Refining an antibody Fv against a DNA binding protein

A tryptophan, set in a strand just past a short, charged loop, was the bulkiest residue of the site examined here. The target was a DNA binding protein, or possibly one domain of it, and the binder was an antibody Fv. Both the structures and the binding verdicts were computed, with no measured affinities behind them.

Target: MGKFPGWDKETVLETVVVDDKNKYEMVEAELGKNKFLLYSPYFMSKEGWKKGASKSLRYDVLEIFAKAYENHVK

Starting Fv: VH: EVQLVESGGGLVQPGGSLRLSCAASGFNLGFREIHWVRKAPGKGLEWVARIIPLTGITRYADSVKGRFTISADTSKNTAYLQMNSLRAEDTAVYYCSRGGRSPLFPFAYWGQGTLVTVSS VL: DIQMTQSPSSLSASVGDRVTITCRASQDIGLDLAWYQEKPGKAPKLLIYSAYNLLSGVPSRFSGSRSGTDFTLTISSLQPEDFATYYCQQGFGAPWTFGQGTKVEIK

Co-folded model of the target and the binder:
Amino acid sequence: MGKFPGWDKETVLETVVVDDKNKYEMVEAELGKNKFLLYSPYFMSKEGWKKGASKSLRYDVLEIFAKAYENHVK
Amino acid sequence: EVQLVESGGGLVQPGGSLRLSCAASGFNLGFREIHWVRKAPGKGLEWVARIIPLTGITRYADSVKGRFTISADTSKNTAYLQMNSLRAEDTAVYYCSRGGRSPLFPFAYWGQGTLVTVSS
Amino acid sequence: DIQMTQSPSSLSASVGDRVTITCRASQDIGLDLAWYQEKPGKAPKLLIYSAYNLLSGVPSRFSGSRSGTDFTLTISSLQPEDFATYYCQQGFGAPWTFGQGTKVEIK
Repeated sequence: MGKFPGWDKETVLETVVVDDKNKYEMVEAELGKNKFLLYSPYFMSKEGWKKGASKSLRYDVLEIFAKAYENHVK
Repeated sequence: EVQLVESGGGLVQPGGSLRLSCAASGFNLGFREIHWVRKAPGKGLEWVARIIPLTGITRYADSVKGRFTISADTSKNTAYLQMNSLRAEDTAVYYCSRGGRSPLFPFAYWGQGTLVTVSS
Repeated sequence: DIQMTQSPSSLSASVGDRVTITCRASQDIGLDLAWYQEKPGKAPKLLIYSAYNLLSGVPSRFSGSRSGTDFTLTISSLQPEDFATYYCQQGFGAPWTFGQGTKVEIK
């Protein structure tokens, strides 16, 4: 497997604080003509707060997940 | 641009009550923790209270627990500090503050402050 | 609760002097230490976060350091606009405690 070459562009969208232990950074990333939501949890370590590994969702997949969730909660 | 504007300060007698407001703009208050921090005359900074509006989780300094209540109205993008049973030692300039982009910046944005004077 | 013990409580110095302010945490707080500058009639201003990191727009004469639970703010060459009170603050956990402050007076 080749290494991921990196994003063409990153734009910080939002930081979300859920509770004392659950905080997230949300970033828009671009690769070619595709856009992705990156989200990174923050967690408390022995050395203080640290940013965890980012996860990515392509925007079309994110929209499908949002629709699926809305249908589930009806 | 992130802005925080405190209001509601004034003169009140011991045992009285006062409600402070922190009007936020430039960000969604529902997604960010809001703190109250105070500075008494001739004294240092003291953290007072924090709310996480998304979940309603609150924390208070021991010096105000049971007397002060922090709250938020996300529809008005405003946080509040209800101060009851006020004492002379509560006399201070009260600031609301928001952390920065990450938890590493706990008090990055500050309002101008509002003065509360508790005096006979 | 985590106590932050700051020293000295005040100091006088001349323009151009190197100024050092120290802050000790009562327990290990990792790097979760911030420094603030407060001037009369104005809100506190964040200078340094995570013990070492200078906030954008803060002059490079300001720096932070750490040895265990001992933290230091240094002003390498004091300027007239640095007359202020400085506070450390731990961000590790509630209650988010401040040091008592250090008033820096310019001779």

HC and LC mark the binder's heavy and light chains, each numbered sequentially. Every step was compared with the parent, the best design up to that point. The starting Fv had no reliable pose, so its contacts could not be assigned.

The first step changed S to K at HC position 102, in CDR-H3, and D to G at LC position 32, in CDR-L1. Predicted binding was essentially unchanged. Adding a positive charge and removing a negative one left the pose unsettled, and the parent stayed.

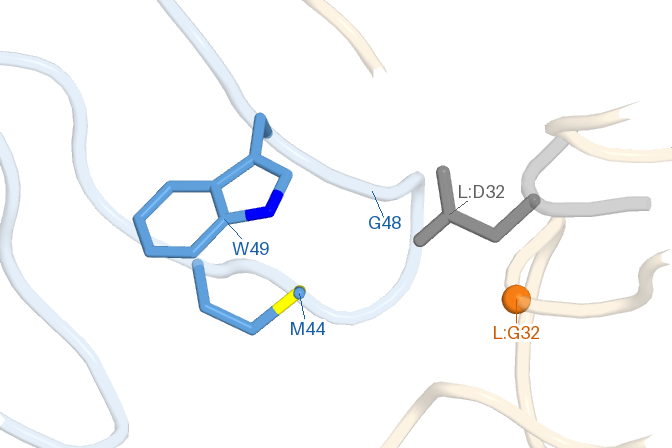
LC D32G near target M44, G48 and W49, with the old side chain gray, the new one orange and the target's residues blue. Only one of the repeated predictions is pictured each time, with dashes for its possible hydrogen bonds; a bond that most other predictions lack is treated as absent in the text.

Step two changed F to D at HC position 31 (CDR-H1), L to S at HC 54 (CDR-H2), S to D at HC 102 and G to P at LC 30. This variant was predicted to bind worse and was dropped. Losing two hydrophobic side chains may have hurt, but there was no dependable pose to check.

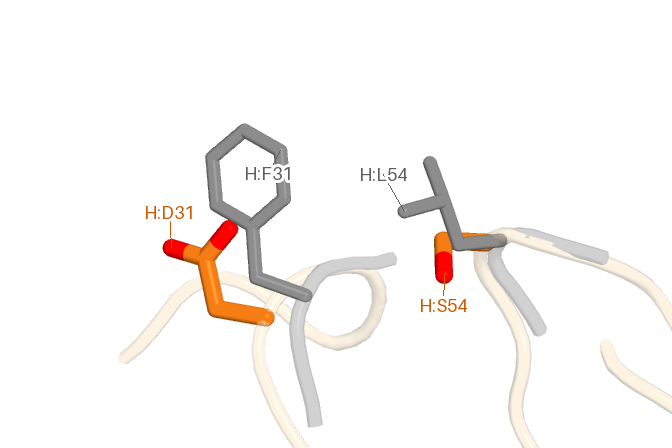
HC F31D and L54S, with the old binder laid onto the new pose and no target residue close enough to draw.

Step three paired I to S at HC position 52 (CDR-H2) with F to Y at LC 92 (CDR-L3). The result was a poorer predicted binder, also discarded. Both substitutions added a hydroxyl, though neither could be blamed individually.

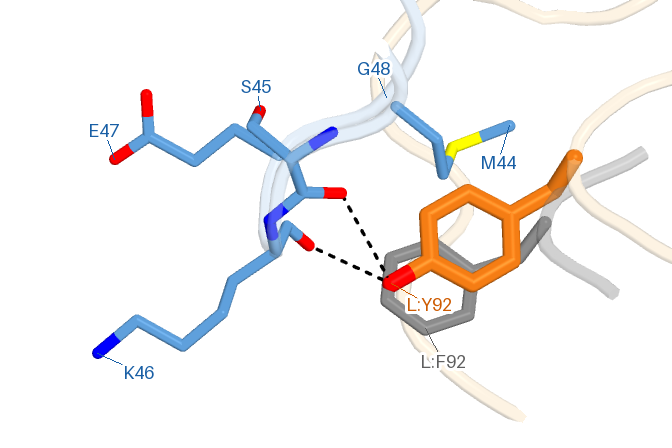
LC F92Y beside the target segment from M44 to G48.

In step four, F went to M at HC position 31, R to F at HC 59, R to Y at HC 101 and G to E at LC 30. Predicted binding was reduced, so the parent stood. The Fv had become less positive, perhaps a drawback at a site with several acidic residues, but its placement remained uncertain.

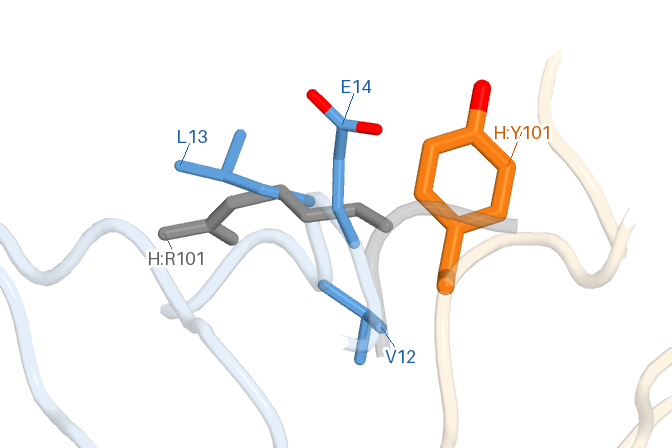
HC R101Y near target V12, L13 and E14, with the old binder laid onto the new pose.

Step five stayed within CDR-H2, with I to L at HC position 52 and R to N at HC 59. It was predicted to bind worse and was set aside. No trustworthy pose separated the change in shape from the loss of charge.

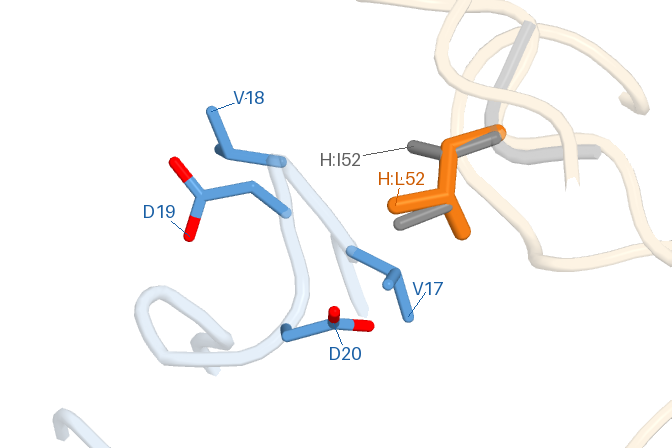
HC I52L beside target V17, V18, D19 and D20.

Step six combined F to N at HC position 31, I to Y at HC 52, L to D at HC 104 and L to H at LC 31. This gave a poorer predicted binder, which was not kept. Making four hydrophobic positions more polar plausibly cost packing, although no contacts could confirm it.

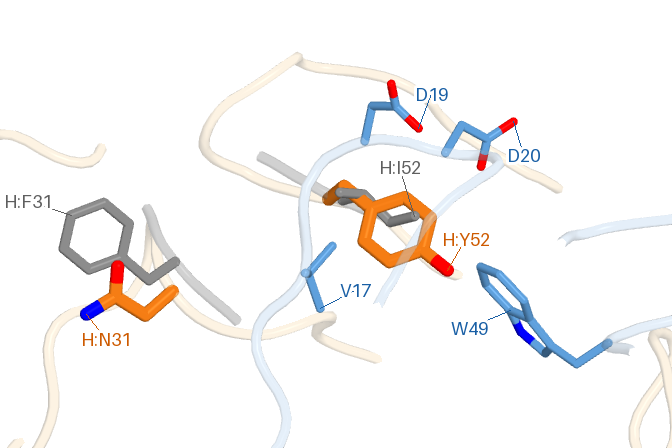
HC I52Y and F31N with target V17, D19, D20 and W49, the old binder laid onto the new pose.

Step seven substituted R to M at HC position 59 and S to L at HC 102. Predicted binding was reduced, the pose stayed unresolved and the parent remained. Every variant lacking HC R59 had lost ground, though each carried other substitutions.

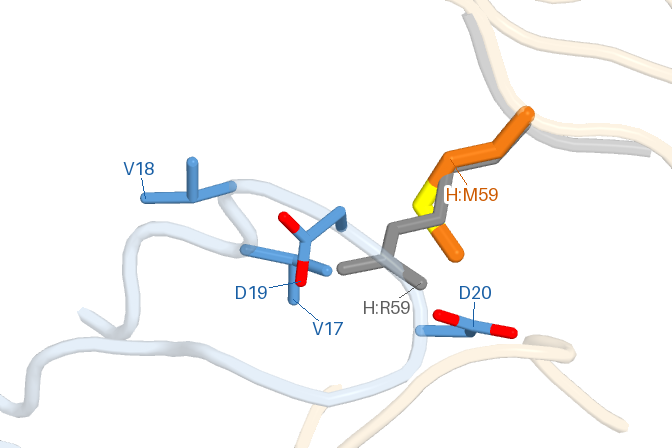
HC R59M near target V17 through D20, with the old binder laid onto the new pose.

Step eight made a single substitution, S to H at HC position 102. It was predicted to bind better and became the parent. A credible pose now appeared, with HC H102 against target Y42. The imidazole ring may have suited that aromatic surface in a way that lysine, aspartate and leucine had not, though those had been tried alongside other changes.

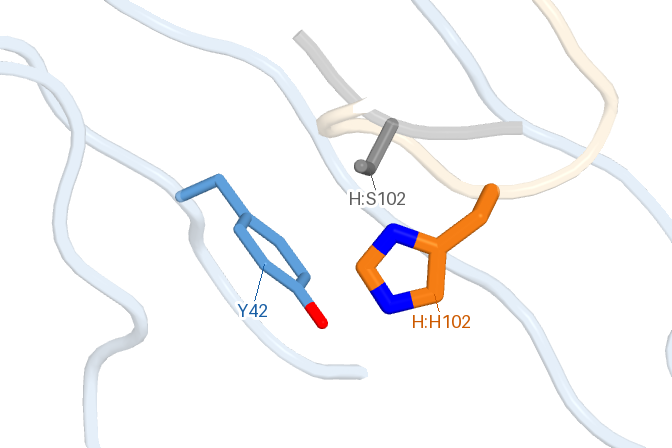
HC S102H next to target Y42.

Step nine changed R to K at HC position 101. The arginine had rested on target V12 and hydrogen-bonded to its backbone, while its own backbone bonded to target T15. Predicted binding was about the same, and the parent was retained. Lysine kept the packing and the T15 bond but lost the bond to V12, which was apparently dispensable.

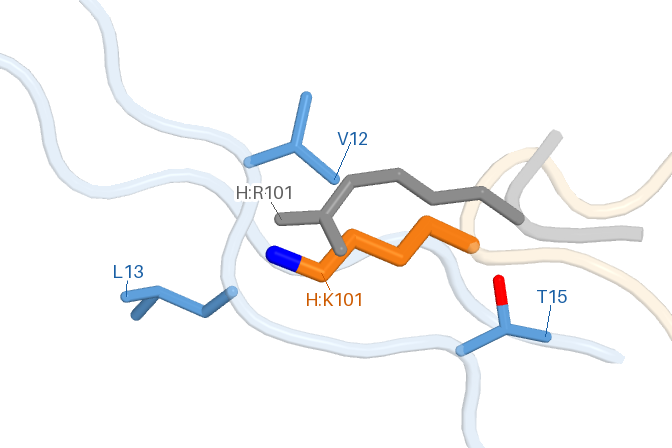
HC R101K with target V12, L13 and T15.

Step ten changed F to I at HC position 31 and R to A at HC 50. The phenylalanine had packed against target E14 and V16 and shared a backbone hydrogen bond with V17, and the arginine had formed a salt bridge with target D20. Predicted binding hardly moved, so neither was adopted. Isoleucine preserved the phenylalanine's contacts, while alanine made no lasting ones. New packing of HC I52 and LC W96 on target D20, and of HC R32 on target V17, may have offset the missing bridge.

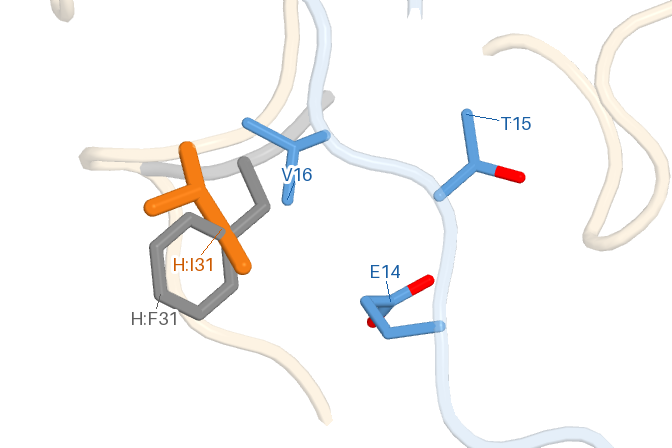
HC F31I against target E14, T15 and V16.

Step eleven combined R to K at HC position 101 with P to A at HC 103. The arginine had contacted target V12 and T15; the proline had lain against target T15, E25 and Y42, its backbone bonded to K23. The pair was a better predicted binder and was carried forward.

HC K101 now lay along target L13 and E14, pairing backbone to backbone with T15. The backbone of HC A103 bonded to target T15, K23 and E25, and the residue packed on K23, E25 and Y42. HC R98 gained a salt bridge to target E14 and HC R32 packed there too, while HC F31 left E14 and HC H102 left Y42. Since lysine alone had been neutral, the alanine probably mattered, by itself or with the lysine. Replacing proline freed a backbone NH and may have let the loop fit the strands more closely.

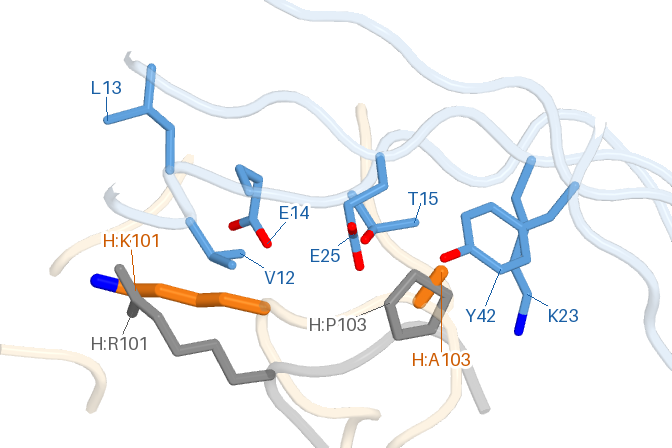
HC P103A and R101K among target V12 through T15, K23, E25 and Y42.

Step twelve changed R to S at HC position 32, I to G at HC 57, K to R at HC 101 and H to N at HC 102. R32 had bridged to target E14 and bonded to the T15 backbone, and I57 had touched target D19. K101 had run along target L13 to T15, while H102 had packed on target V12 and E25, hydrogen-bonding to the latter. The variant was predicted to bind far worse and was rejected. Its pose was no longer reliable, perhaps because so many contacts were disturbed together.

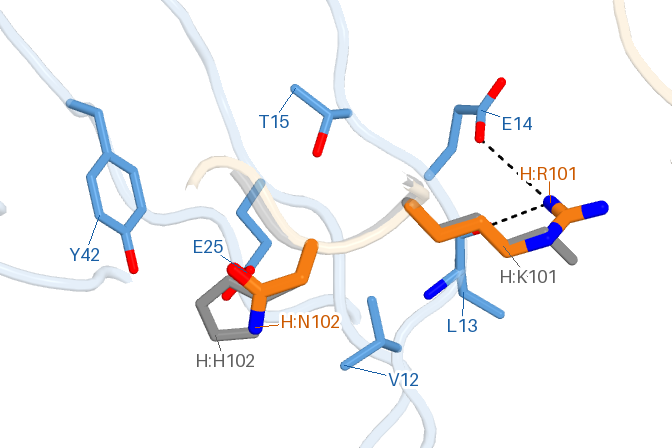
HC K101R and H102N near target V12 through T15, E25 and Y42.

Step thirteen changed F to L at both HC position 107 and LC position 92. The first had no persistent target contact, and the second had packed against target M44, K46 and G48. Predicted binding improved, making this the parent. HC L107 still made no steady contact, and LC L92 only grazed that target segment. LC L31 gained a backbone hydrogen bond with target E47, while LC D32 lost its bond to the target W49 backbone. These contacts did not clearly explain the gain.

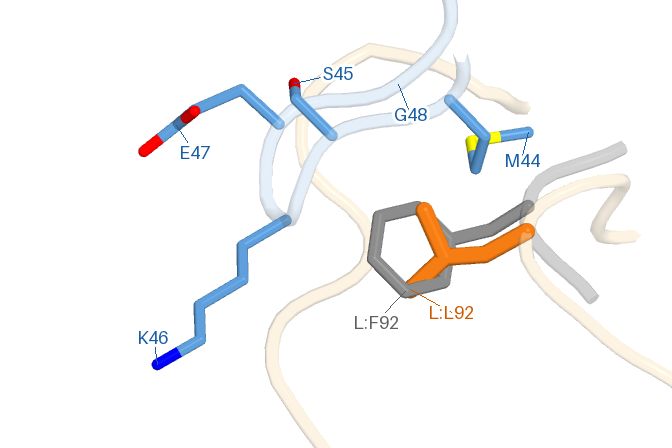
LC F92L beside target M44 through G48.

Step fourteen changed R to S at HC position 32, G to N at HC 99, D to M at LC 32 and Y to S at LC 52 (CDR-L2). The arginine had engaged target E14 and T15, the aspartate had brushed target M44, G48 and W49, and the other two had no stable contacts. This design was predicted to bind better, and all four substitutions were kept.

LC M32 settled against target G48 and W49. HC S32 lightly touched target V17, HC N99 skimmed target T15 and V17, and LC S52 stayed clear. HC I52 lost its packing on target V18, and LC L31 its bond to target E47. Methionine plausibly suited the tryptophan better than aspartate had, but no variant isolated it. The HC R32 salt bridge was evidently not essential here.

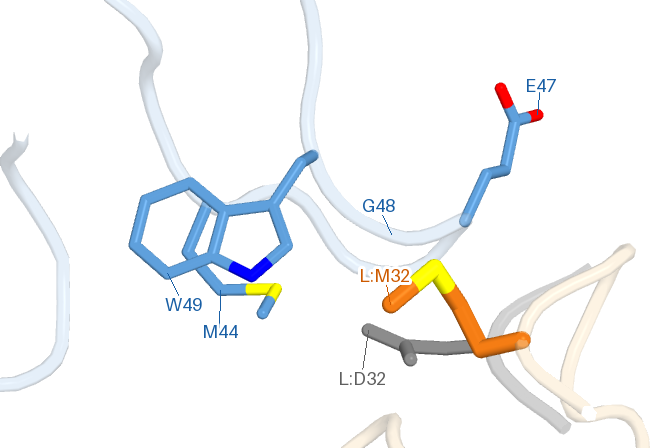
LC D32M with target M44, E47, G48 and W49.

Step fifteen changed F to I at HC position 105, which had no sustained contact with the target. Predicted binding was much the same, and the parent stayed. Isoleucine made no steady contact either, consistent with a position outside the interface.

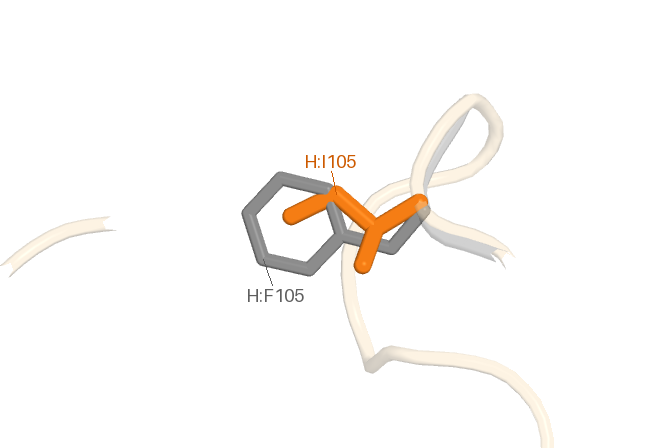
HC F105I, with no target residue near enough to draw.

Step sixteen changed L back to F at LC position 92, where leucine had skirted target M44 through G48. The reversal left predicted binding effectively unchanged and was not adopted. Phenylalanine packed on target K46. This indifference hinted that the gain in step thirteen owed more to HC L107, although the background had since changed.

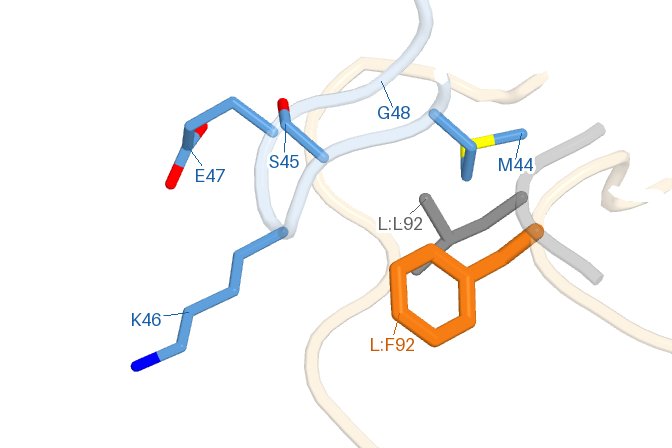
LC L92F beside target M44 through G48.

The best design was that of step fourteen, predicted to bind far better than the start, with moderate confidence in its interface. It carried HC S32, N99, K101, H102, A103 and L107, and LC M32, S52 and L92.

Final Fv: VH: EVQLVESGGGLVQPGGSLRLSCAASGFNLGFSEIHWVRKAPGKGLEWVARIIPLTGITRYADSVKGRFTISADTSKNTAYLQMNSLRAEDTAVYYCSRNGKHALFPLAYWGQGTLVTVSS VL: DIQMTQSPSSLSASVGDRVTITCRASQDIGLMLAWYQEKPGKAPKLLIYSASNLLSGVPSRFSGSRSGTDFTLTISSLQPEDFATYYCQQGLGAPWTFGQGTKVEIK

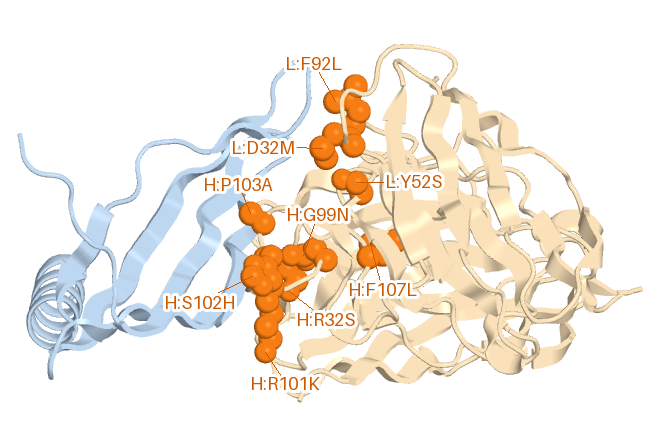
The whole final complex, with the target pale blue, the binder pale orange and side chains that differ from the start as orange spheres.

Overall, the predictions favored a binder that read the target strand from V12 to V18 through hydrogen bonds and modest packing. HC F31 and K101 paired with the backbone of target V17 and T15, and HC T55 bonded to that of V18. In CDR-H3 they favored histidine at HC 102 and, alongside K101, alanine rather than proline at HC 103, which joined HC L104 on target Y42.

The modelled interface met the target's acids with arginines, HC R98 at E14 and HC R50 and R59 at D20, though R50 appeared replaceable. Hydrophobic side chains at HC 31, 52, 54 and 57 covered target V16 through D19, and LC M32 covered target W49. From the grouped substitutions, the predictions argued tentatively against making those HC positions polar, removing HC R59, or stripping several heavy-chain contacts at once.